Designing a minibinder against a Rubellimicrobium sigma 54 modulation protein

The target is the sigma 54 modulation protein / S30EA ribosomal protein from Rubellimicrobium.

Target sequence: MFMQIQINSGDNVTLDASTALHIEEQIRGILARFEDSLTRIEIHLSDDSAARSTDSDIRCAIEARPAGLDPLGVTHLAGDPLEAALGAGRKMARQLDSVLGRRSETKGGDSIRGGGA

Starting binder sequence: SRRLEENRALRREIAEKGRREGEKEAAEKYKGEEREVFLEAMRDLSSSFESLFKDLDEAERKGGISSERSRRLARRAVEIAFQQARQKVERRRQ

Structure prediction before any mutation:
Amino acid sequence: MFMQIQINSGDNVTLDASTALHIEEQIRGILARFEDSLTRIEIHLSDDSAARSTDSDIRCAIEARPAGLDPLGVTHLAGDPLEAALGAGRKMARQLDSVLGRRSETKGGDSIRGGGA
Amino acid sequence: SRRLEENRALRREIAEKGRREGEKEAAEKYKGEEREVFLEAMRDLSSSFESLFKDLDEAERKGGISSERSRRLARRAVEIAFQQARQKVERRRQ
């Protein structure tokens, strides 16, 4: 099996099936260039706002284990599950670029280019 | 078309098989409150399948996905429902 994606949701996060599939497809796209280095991606969604307020604070944590390396983790907060997952996915891509770019000595591919655009 | 109707029926069968397997897992693995938690979670997730399958049907009609990919996505949705229902039971156990 290649890259497997598992979505775990906390007690206060309800994902409909369409949203869960969309998240999985988007994360697979964001991390596609790292597929040879990844076997499993775990996505954890939680709704911290349900404990404190009705304003949405969805937290997405992504864990990855690149082949032969220590696990990597990122988190992102957003107003809904899809945006939280997309932000976390982009952060994970940046971390993977750094870790694997160091191995390949390539630095040009992991950040926003042209002075931050 | 006849191909789209057949695939619609296959997706529906995937969902029904998932429901039957969920009831079997509930009866075999859980008791009391845990069984009710699992079954409630499965019902909540399966209620969203109508909306998902409508979206898959429309994407297939527009040529945006193949019949095979549409069925694979339906199966994945059922797998996700089981994963989430099991997680809800595990959280109750502490």
């Amino acid at each position: 099996m290649f890259m497997q994606i598992q979505i775990n949701s906390g007690d206060n996060v309800t994902l409909d099936a369409s949203t869960a599939l969309h998240i999985e497809e988007q994360i697979r796209g964001i991390l596609a260039r790292f597929e040879d280095s990844l076997t499993r991606i775990e996505i954890h969604l939680s709704d911290d706002s349900a404990a404190r307020s009705t304003d949405s604070d969805i937290r997405c944590a992504i864990e990855a284990r690149p082949a032969g390396l220590d696990p990597l983790g990122v988190t992102h907060l957003a107003g809904d599950p899809l945006e939280a997952a997309l932000g976390a996915g982009r952060k994970m891509a940046r971390q993977l670029d750094s870790v694997l770019g160091r191995r390949s000595e390539t630095k040009g591919g992991d950040s926003i280019r042209g002075g931050g655009a | 078309s006849r191909r789209l109707e057949e695939n619609r029926a296959l997706r529906r069968e995937i969902a029904e098989k998932g429901r039957r397997e969920g009831e079997k897992e509930a009866a075999e693995k859980y008791k009391g409150e845990e069984r009710e938690v699992f079954l409630e979670a499965m019902r909540d997730l399966s209620s969203s399948f109508e909306s998902l399958f409508k979206d898959l049907d429309e994407a297939e009609r527009k040529g945006g996905i193949s019949s095979e990919r549409s069925r694979r996505l339906a199966r994945r949705a059922v797998e996700i429902a089981f994963q989430q229902a099991r997680q809800k039971v595990e959280r109750r156990r502490q």

Every structure and binding outcome described here was computed, and none was measured.

The first candidate carried Ala9Arg, in the binder's first helix, where the alanine had no steady contact with the target. Predicted binding was essentially unchanged. The arginine found no partner either, although the binder's Leu73 picked up a contact with the target's Glu25. The starting design remained the template, the best design so far and the base for further replacements.

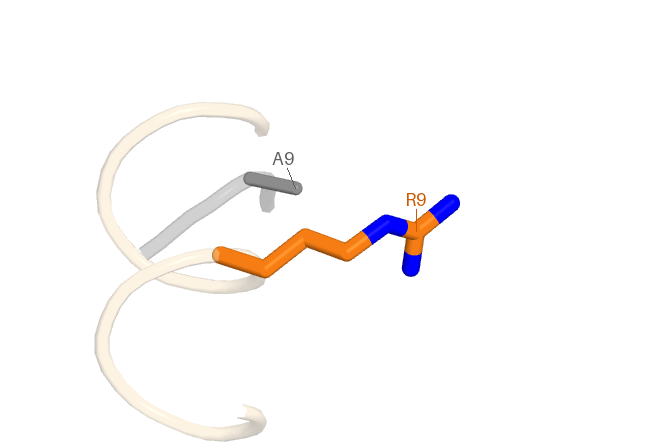
Ala9Arg, with the old side chain in gray and the new one in orange; target residues are blue in these close-ups, but none is near enough to appear here. The close-ups each come from a single predicted structure, whose polar contacts are dashed; some don't hold up in repeat predictions, and the text doesn't count them.

Next came Asp44Gln + Ser46Glu + Ala77Leu. The first two positions, in the second helix, had no lasting target contacts, while Ala77, in the third, just grazed the target's Ala17 and Leu21. Predicted binding was stronger, and this became the template. Leu77 nestled against the target's Ala17, Ser18 and Leu21, while Gln44 and Glu46 made no steady contact. Nearby, the binder's Ile80 reached Ala17 and its Gln84 formed a hydrogen bond to the target's Leu15 backbone, though its Ser48 and Phe49 lost some packing. Leucine plausibly filled a greasy space that alanine had left open, but it was not tested alone.

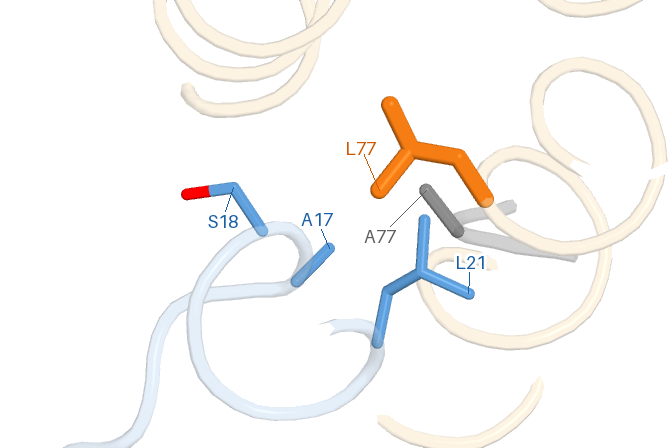
Ala77Leu beside the target's Ala17, Ser18 and Leu21.

Arg76Leu changed a third-helix residue that had formed a salt bridge with the target's Glu24, lain against Leu21 and Glu24, and hydrogen-bonded to the Ile5 backbone. Predicted binding became much weaker, with no reliable placement of the binder, and the replacement was dropped. Arginine offers a long hydrocarbon stem for packing and a charged tip for polar partners. Leucine supplies only the greasy part, so the site probably needs the tip or its reach.

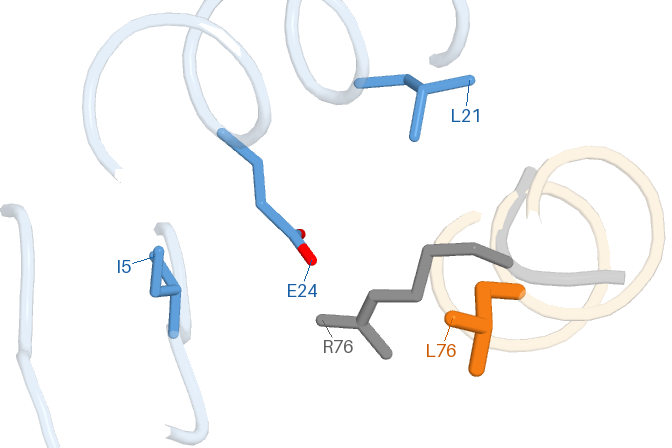
Arg76Leu overlaid on the template's pose, with the target's Ile5, Leu21 and Glu24.

Arg72Glu + Leu73Met + Leu77Phe also altered the third helix. Arg72 had no steady partner at this stage, Leu73 rested on the target's Leu21 and Glu25, and Leu77 covered Ala17, Ser18 and Leu21. The candidate was set aside with far weaker predicted binding and an uncertain position on the target. A rigid ring may have crowded position 77, or the new glutamate may have been repelled by the target's acidic helix, but the effects could not be separated.

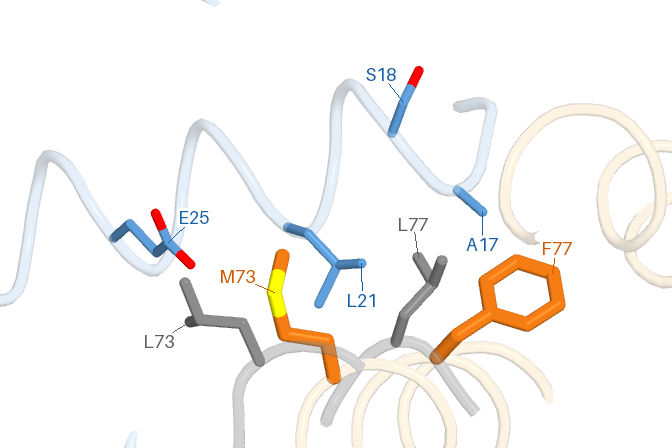
Leu77Phe and Leu73Met near the target's Ala17, Ser18, Leu21 and Glu25.

In Ser51Lys, the outgoing serine sat in the second helix without consistently touching the target. Predicted binding was much stronger, making this the new template. The lysine only brushed the target's Ser18, which hardly explains so large a gain. In later models it formed a salt bridge with the target's Asp16, so a long, positive side chain near that acid is a reasonable explanation.

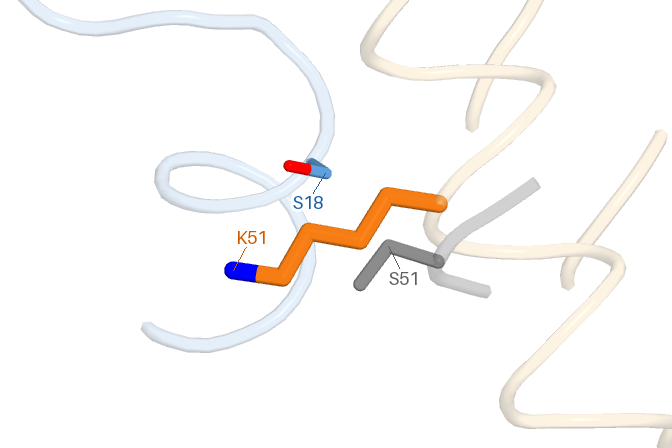
Ser51Lys next to the target's Ser18.

Ser48Asn + Leu77Met followed. In the second helix, Ser48 had hydrogen-bonded to the backbone of the target's Ala17, while Leu77 had pressed against Ala17, Ser18 and Leu21. The pair made predicted binding far weaker and was not kept. Asn48 touched Ala17 without the hydrogen bond, and Met77 held on to Ala17 and Ser18 but no longer met Leu21. Either loss could matter, since a small hydroxyl and a branched leucine may each fit here more exactly than their substitutes.

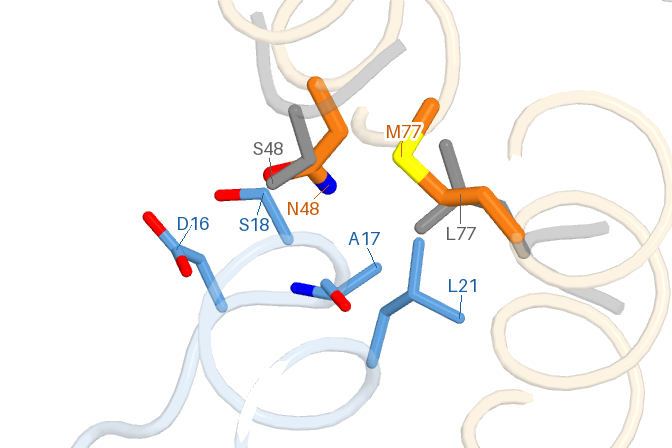
Leu77Met and Ser48Asn around the target's Asp16, Ala17, Ser18 and Leu21.

Leu73Ala + Gln84Lys involved two well-separated points on the third helix. Leu73 had covered the target's Leu21 and Glu25, and Gln84 had bonded to the Leu15 backbone while touching Ala17. Predicted binding was much weaker, no convincing complex emerged, and the template stayed. Alanine would leave Leu21 more exposed, and lysine would put a charge where a neutral amide had been. Their shares of the loss are unknown.

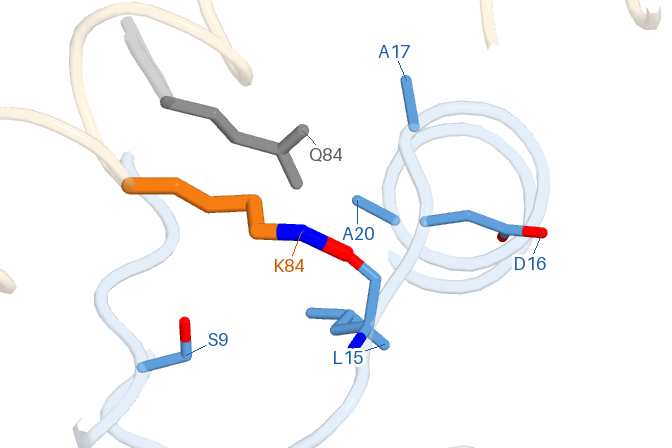
Gln84Lys among the target's Ser9, Leu15, Asp16, Ala17 and Ala20.

The next candidate was Ala81Asn + Gln84Gly + Gln87Leu. Ala81 had lightly touched the target's Ala17, Gln84 had contacted Ala17 and the Leu15 backbone, and Gln87 had hydrogen-bonded to Asn8 on a target strand. With predicted binding far weaker and the binder's placement in doubt, all three were discarded. Neither glycine nor leucine can make side-chain hydrogen bonds, and glycine also tends to loosen helices, so several causes are plausible.

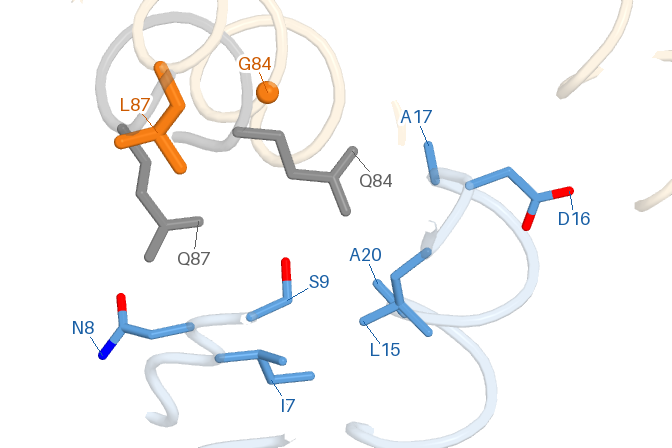
Gln84Gly and Gln87Leu, with target residues including Asn8, Leu15 and Ala17.

Leu10Glu + Phe53Ser exchanged hydrophobic residues for polar ones in the first and second helices. Neither original had a steady target contact. The result was stronger predicted binding, and both replacements entered the template. The new residues made no steady contact either, and the binder's Arg91 stopped packing against the target's Asp11. The contacts do not explain this gain, which may reflect a change in how the binder's own helices settle together.

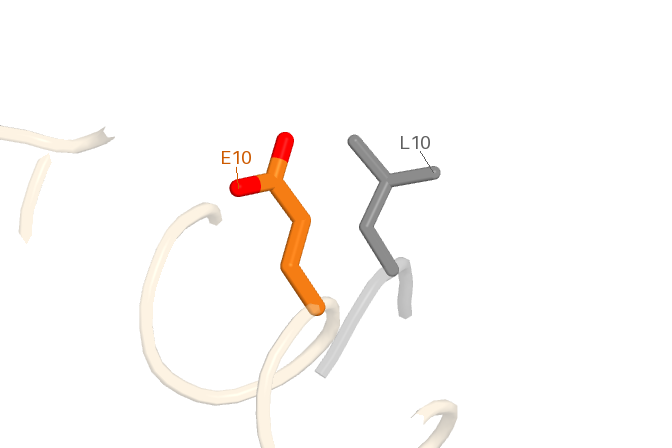
Leu10Glu, with no target residue close enough to be shown.

Leu73Lys + Ile80Leu + Gln84Asn returned to the third helix. Leu73 had lain on the target's Leu21 and Glu25, Ile80 on Ala17, Ala20 and Leu21, and Gln84 had bonded to the Leu15 backbone. Predicted binding came out much weaker, without a dependable bound structure, so nothing was carried forward. Lysine brought charge to a greasy patch, leucine moved the branch point, and asparagine shortened the amide's reach. Any of these might have spoiled the fit.

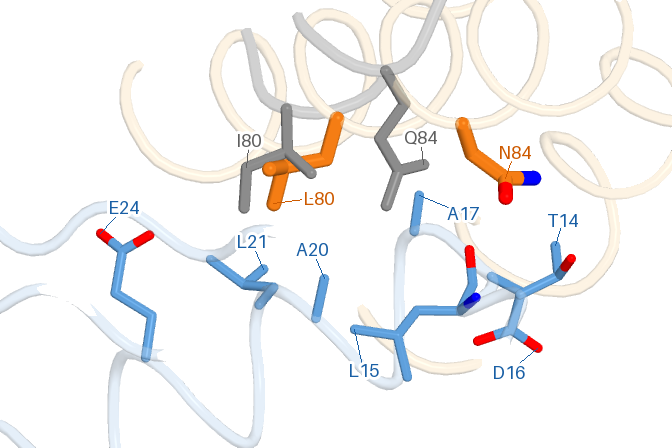
Ile80Leu and Gln84Asn, with target residues including Leu15, Ala17, Ala20 and Leu21.

Gln84Tyr changed only the glutamine that bonded to the target's Leu15 backbone. This was enough to make predicted binding far weaker, and glutamine was retained. The tyrosine spread over the target's Leu15, Asp16 and Ala20 but lacked the backbone bond. The binder's Arg91 regained its packing on the target's Asp11, while its Gln87 lost the hydrogen bond to Asn8. Extra packing apparently could not compensate for a bulky ring disturbing the polar contacts.

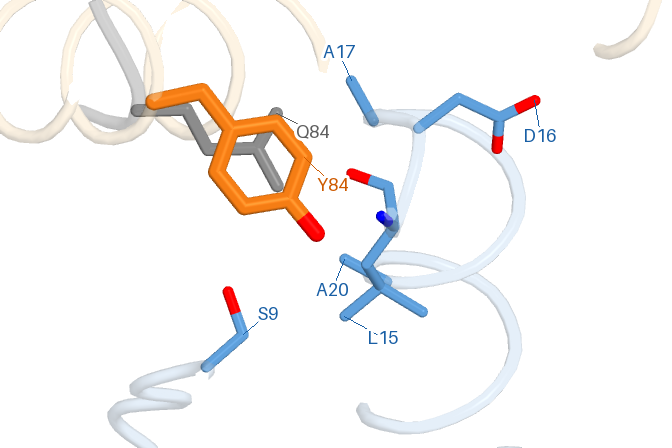
Gln84Tyr against the target's Ser9, Leu15, Asp16, Ala17 and Ala20.

With Ile80Thr + Ala81Glu, the residues exchanged were an isoleucine seated on the target's Ala17, Ala20 and Leu21 and an alanine at the edge of Ala17. Much weaker predicted binding and an unresolved placement left the template as it was. Threonine is branched like isoleucine but smaller and more polar, and glutamate is costly to bury. Both seem poorly matched to this nonpolar surface, though neither was isolated.

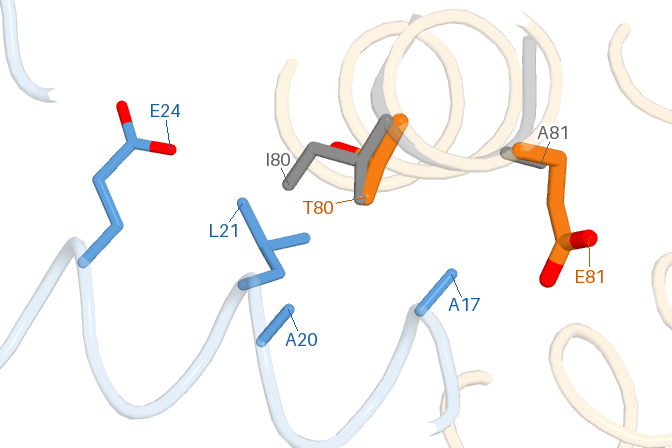
Ile80Thr and Ala81Glu facing the target's Ala17, Ala20, Leu21 and Glu24.

Glu23Leu + Ser48Phe + Arg91Lys touched all three helices. Glu23 had no steady target contact. Ser48 had bonded to the target's Ala17 backbone and sat against Ala17 and Ser18, while Arg91 had bonded to the Ser9 backbone and paired with Asp11. Predicted binding was far weaker, and the candidate went no further. Leu23 found no partner, Phe48 leaned on Asp16 and Ala17 without a hydrogen bond, and Lys91 kept Ser9 but lost the salt bridge. The binder's Lys51 also lost its salt bridge to Asp16, and its Leu77 came away from Ser18. The ring may have wedged that region apart, although the loss at position 91 could also have contributed.

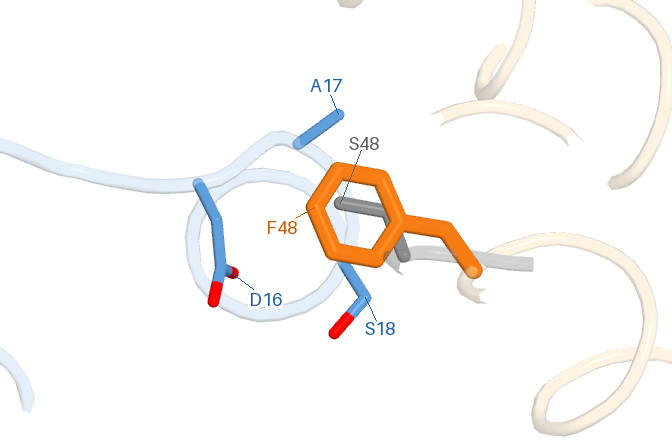
Ser48Phe beside the target's Asp16, Ala17 and Ser18.

Gln84Arg again exchanged the glutamine bonded to the target's Leu15 backbone. Predicted binding was weaker, so the template did not change. Arginine preserved that bond, packed on Leu15 and added a hydrogen bond to the target's Ser9, and the binder's Arg91 again packed on Asp11. However, the binder's Ser48 lost its bond to the target's Ala17 backbone. As with tyrosine, a larger side chain here seemed to make new contacts at the expense of one elsewhere.

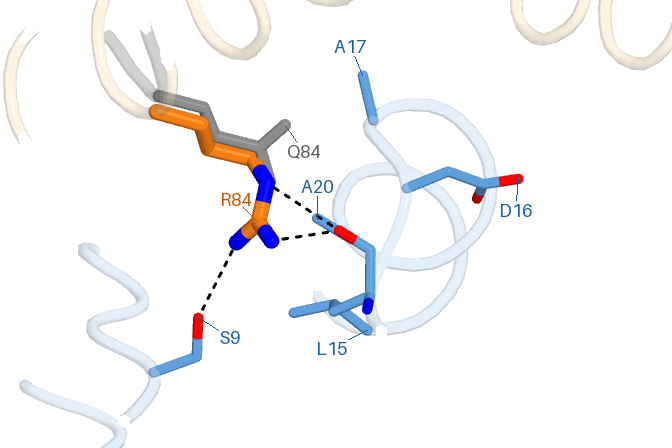
Gln84Arg with the target's Ser9, Leu15, Asp16, Ala17 and Ala20.

Arg69Leu concerned an arginine early in the third helix that formed a salt bridge with the target's Glu25. Predicted binding stayed about level, and the replacement was not adopted. Leucine made no steady target contact. The bridge was probably dispensable because exposed charges are well screened by water, and because the binder's Arg72 could also pair with Glu25.

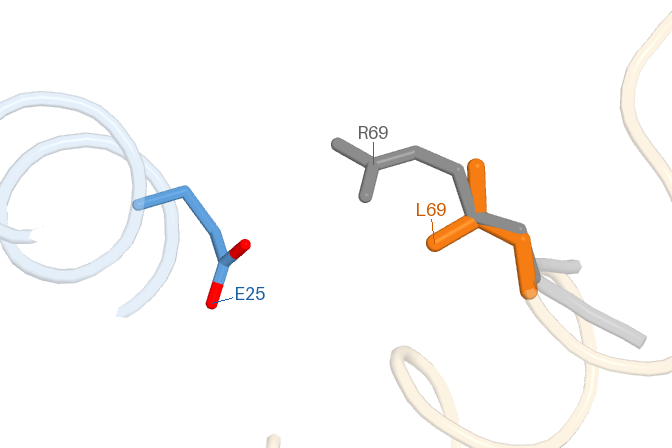
Arg69Leu near the target's Glu25.

Lys51Arg swapped a lysine that paired with the target's Asp16 and rested on Ser18. There was little difference in predicted binding, and lysine stayed. Arginine kept the salt bridge without the Ser18 packing, which suggests that positive charge and reach matter more here than the exact shape.

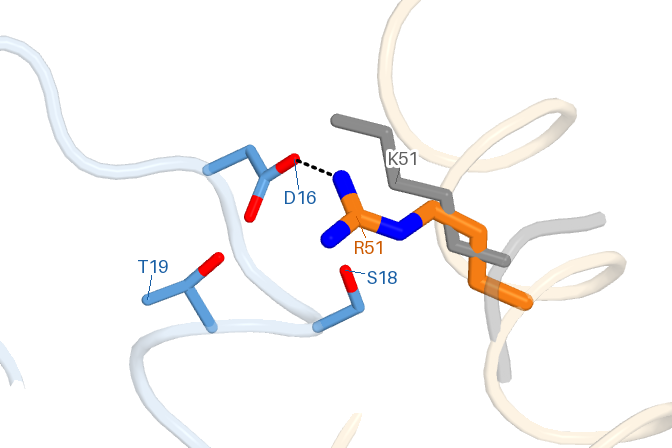
Lys51Arg alongside the target's Asp16, Ser18 and Thr19.

Ser48Asn + Arg69Glu + Arg76Gln altered the serine bonded to the target's Ala17 backbone, the arginine paired with Glu25, and the arginine that lay across Leu21 and paired with Glu24. Predicted binding was much weaker, with no trustworthy complex, and the template stood. Glutamine, like leucine earlier, lacks the charge that position 76 appears to need. Still, Glu69 could have repelled Glu25, and Asn48 had already appeared in a weaker candidate, so the cause remained open.

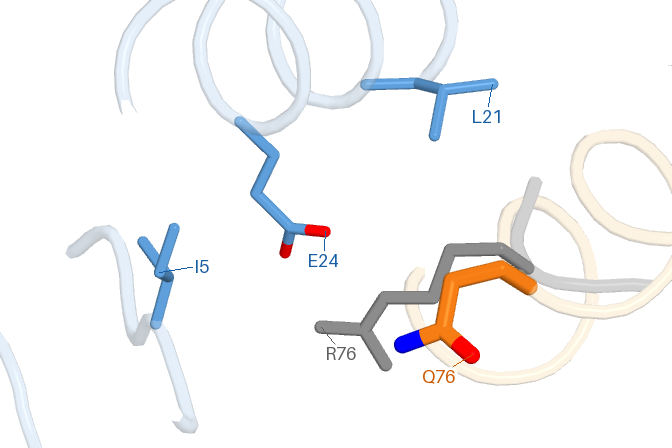
Arg76Gln overlaid on the template's pose, with the target's Ile5, Leu21 and Glu24.

Arg72Ser + Gln87Asn shortened two third-helix side chains. Arg72 had formed a salt bridge with the target's Glu25, and Gln87 a hydrogen bond with Asn8. Predicted binding held roughly steady, and the template was kept. Ser72 had no lasting contact and Asn87 only skimmed Asn8. Both original interactions therefore looked peripheral, with the binder's Arg69 still available to Glu25.

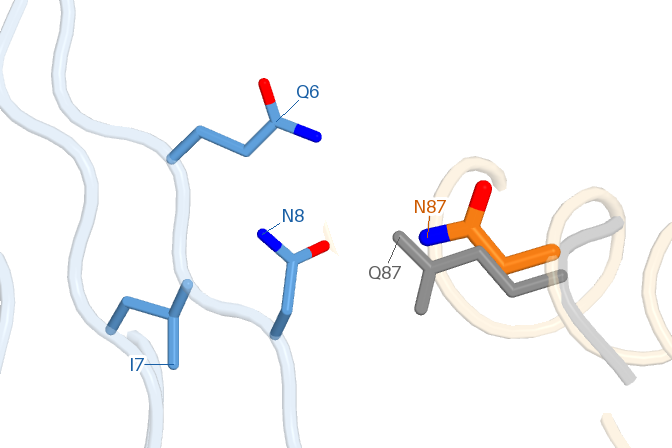
Gln87Asn by the target's Gln6, Ile7 and Asn8.

The best design overall carried Leu10Glu + Asp44Gln + Ser46Glu + Ser51Lys + Phe53Ser + Ala77Leu. Its predicted binding was much stronger than that of the starting design, and its interface was modelled with confidence. In this structure, the binder's Gln44 also hydrogen-bonded to the target's Ala17 backbone.

Final binder sequence: SRRLEENRAERREIAEKGRREGEKEAAEKYKGEEREVFLEAMRQLESSFEKLSKDLDEAERKGGISSERSRRLARRLVEIAFQQARQKVERRRQ

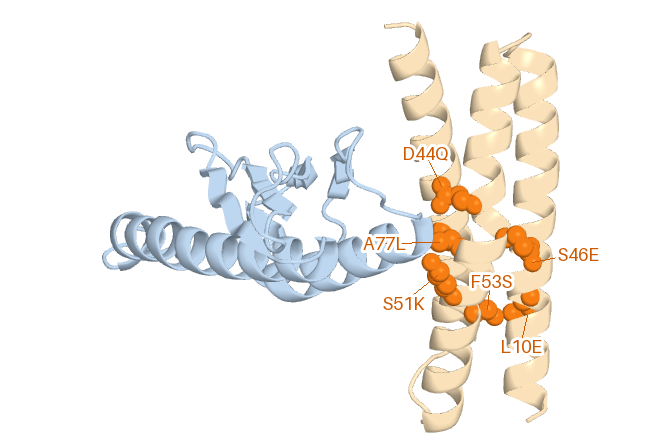
The final complex, with the target in pale blue, the binder in pale orange and side chains that differ from the start as orange spheres.

For this target, the predictions favor a closely fitted aliphatic patch over its Ala17, Ala20 and Leu21, supplied by the binder's Leu52, Leu73, Leu77 and Ile80. They also favor positive charges on either side: lysine or arginine at binder position 51 for the target's Asp16, and arginine at 76 for its Glu24. Glutamine at 84 and serine at 48 suit the exposed backbone of the target's Leu15 and Ala17. The binder's Arg91 may help at the target's Ser9 and Asp11, while its Gln87 and either one of Arg69 and Arg72 appear expendable.

The clearest things to avoid, according to the predictions, are leucine in place of the binder's Arg76 and a larger residue in place of its Gln84. Enlarging Ser48, reshaping the aliphatic patch or making it polar, and placing acids near the target's Glu24 and Glu25 also look unfavorable, although that evidence came only from combined replacements.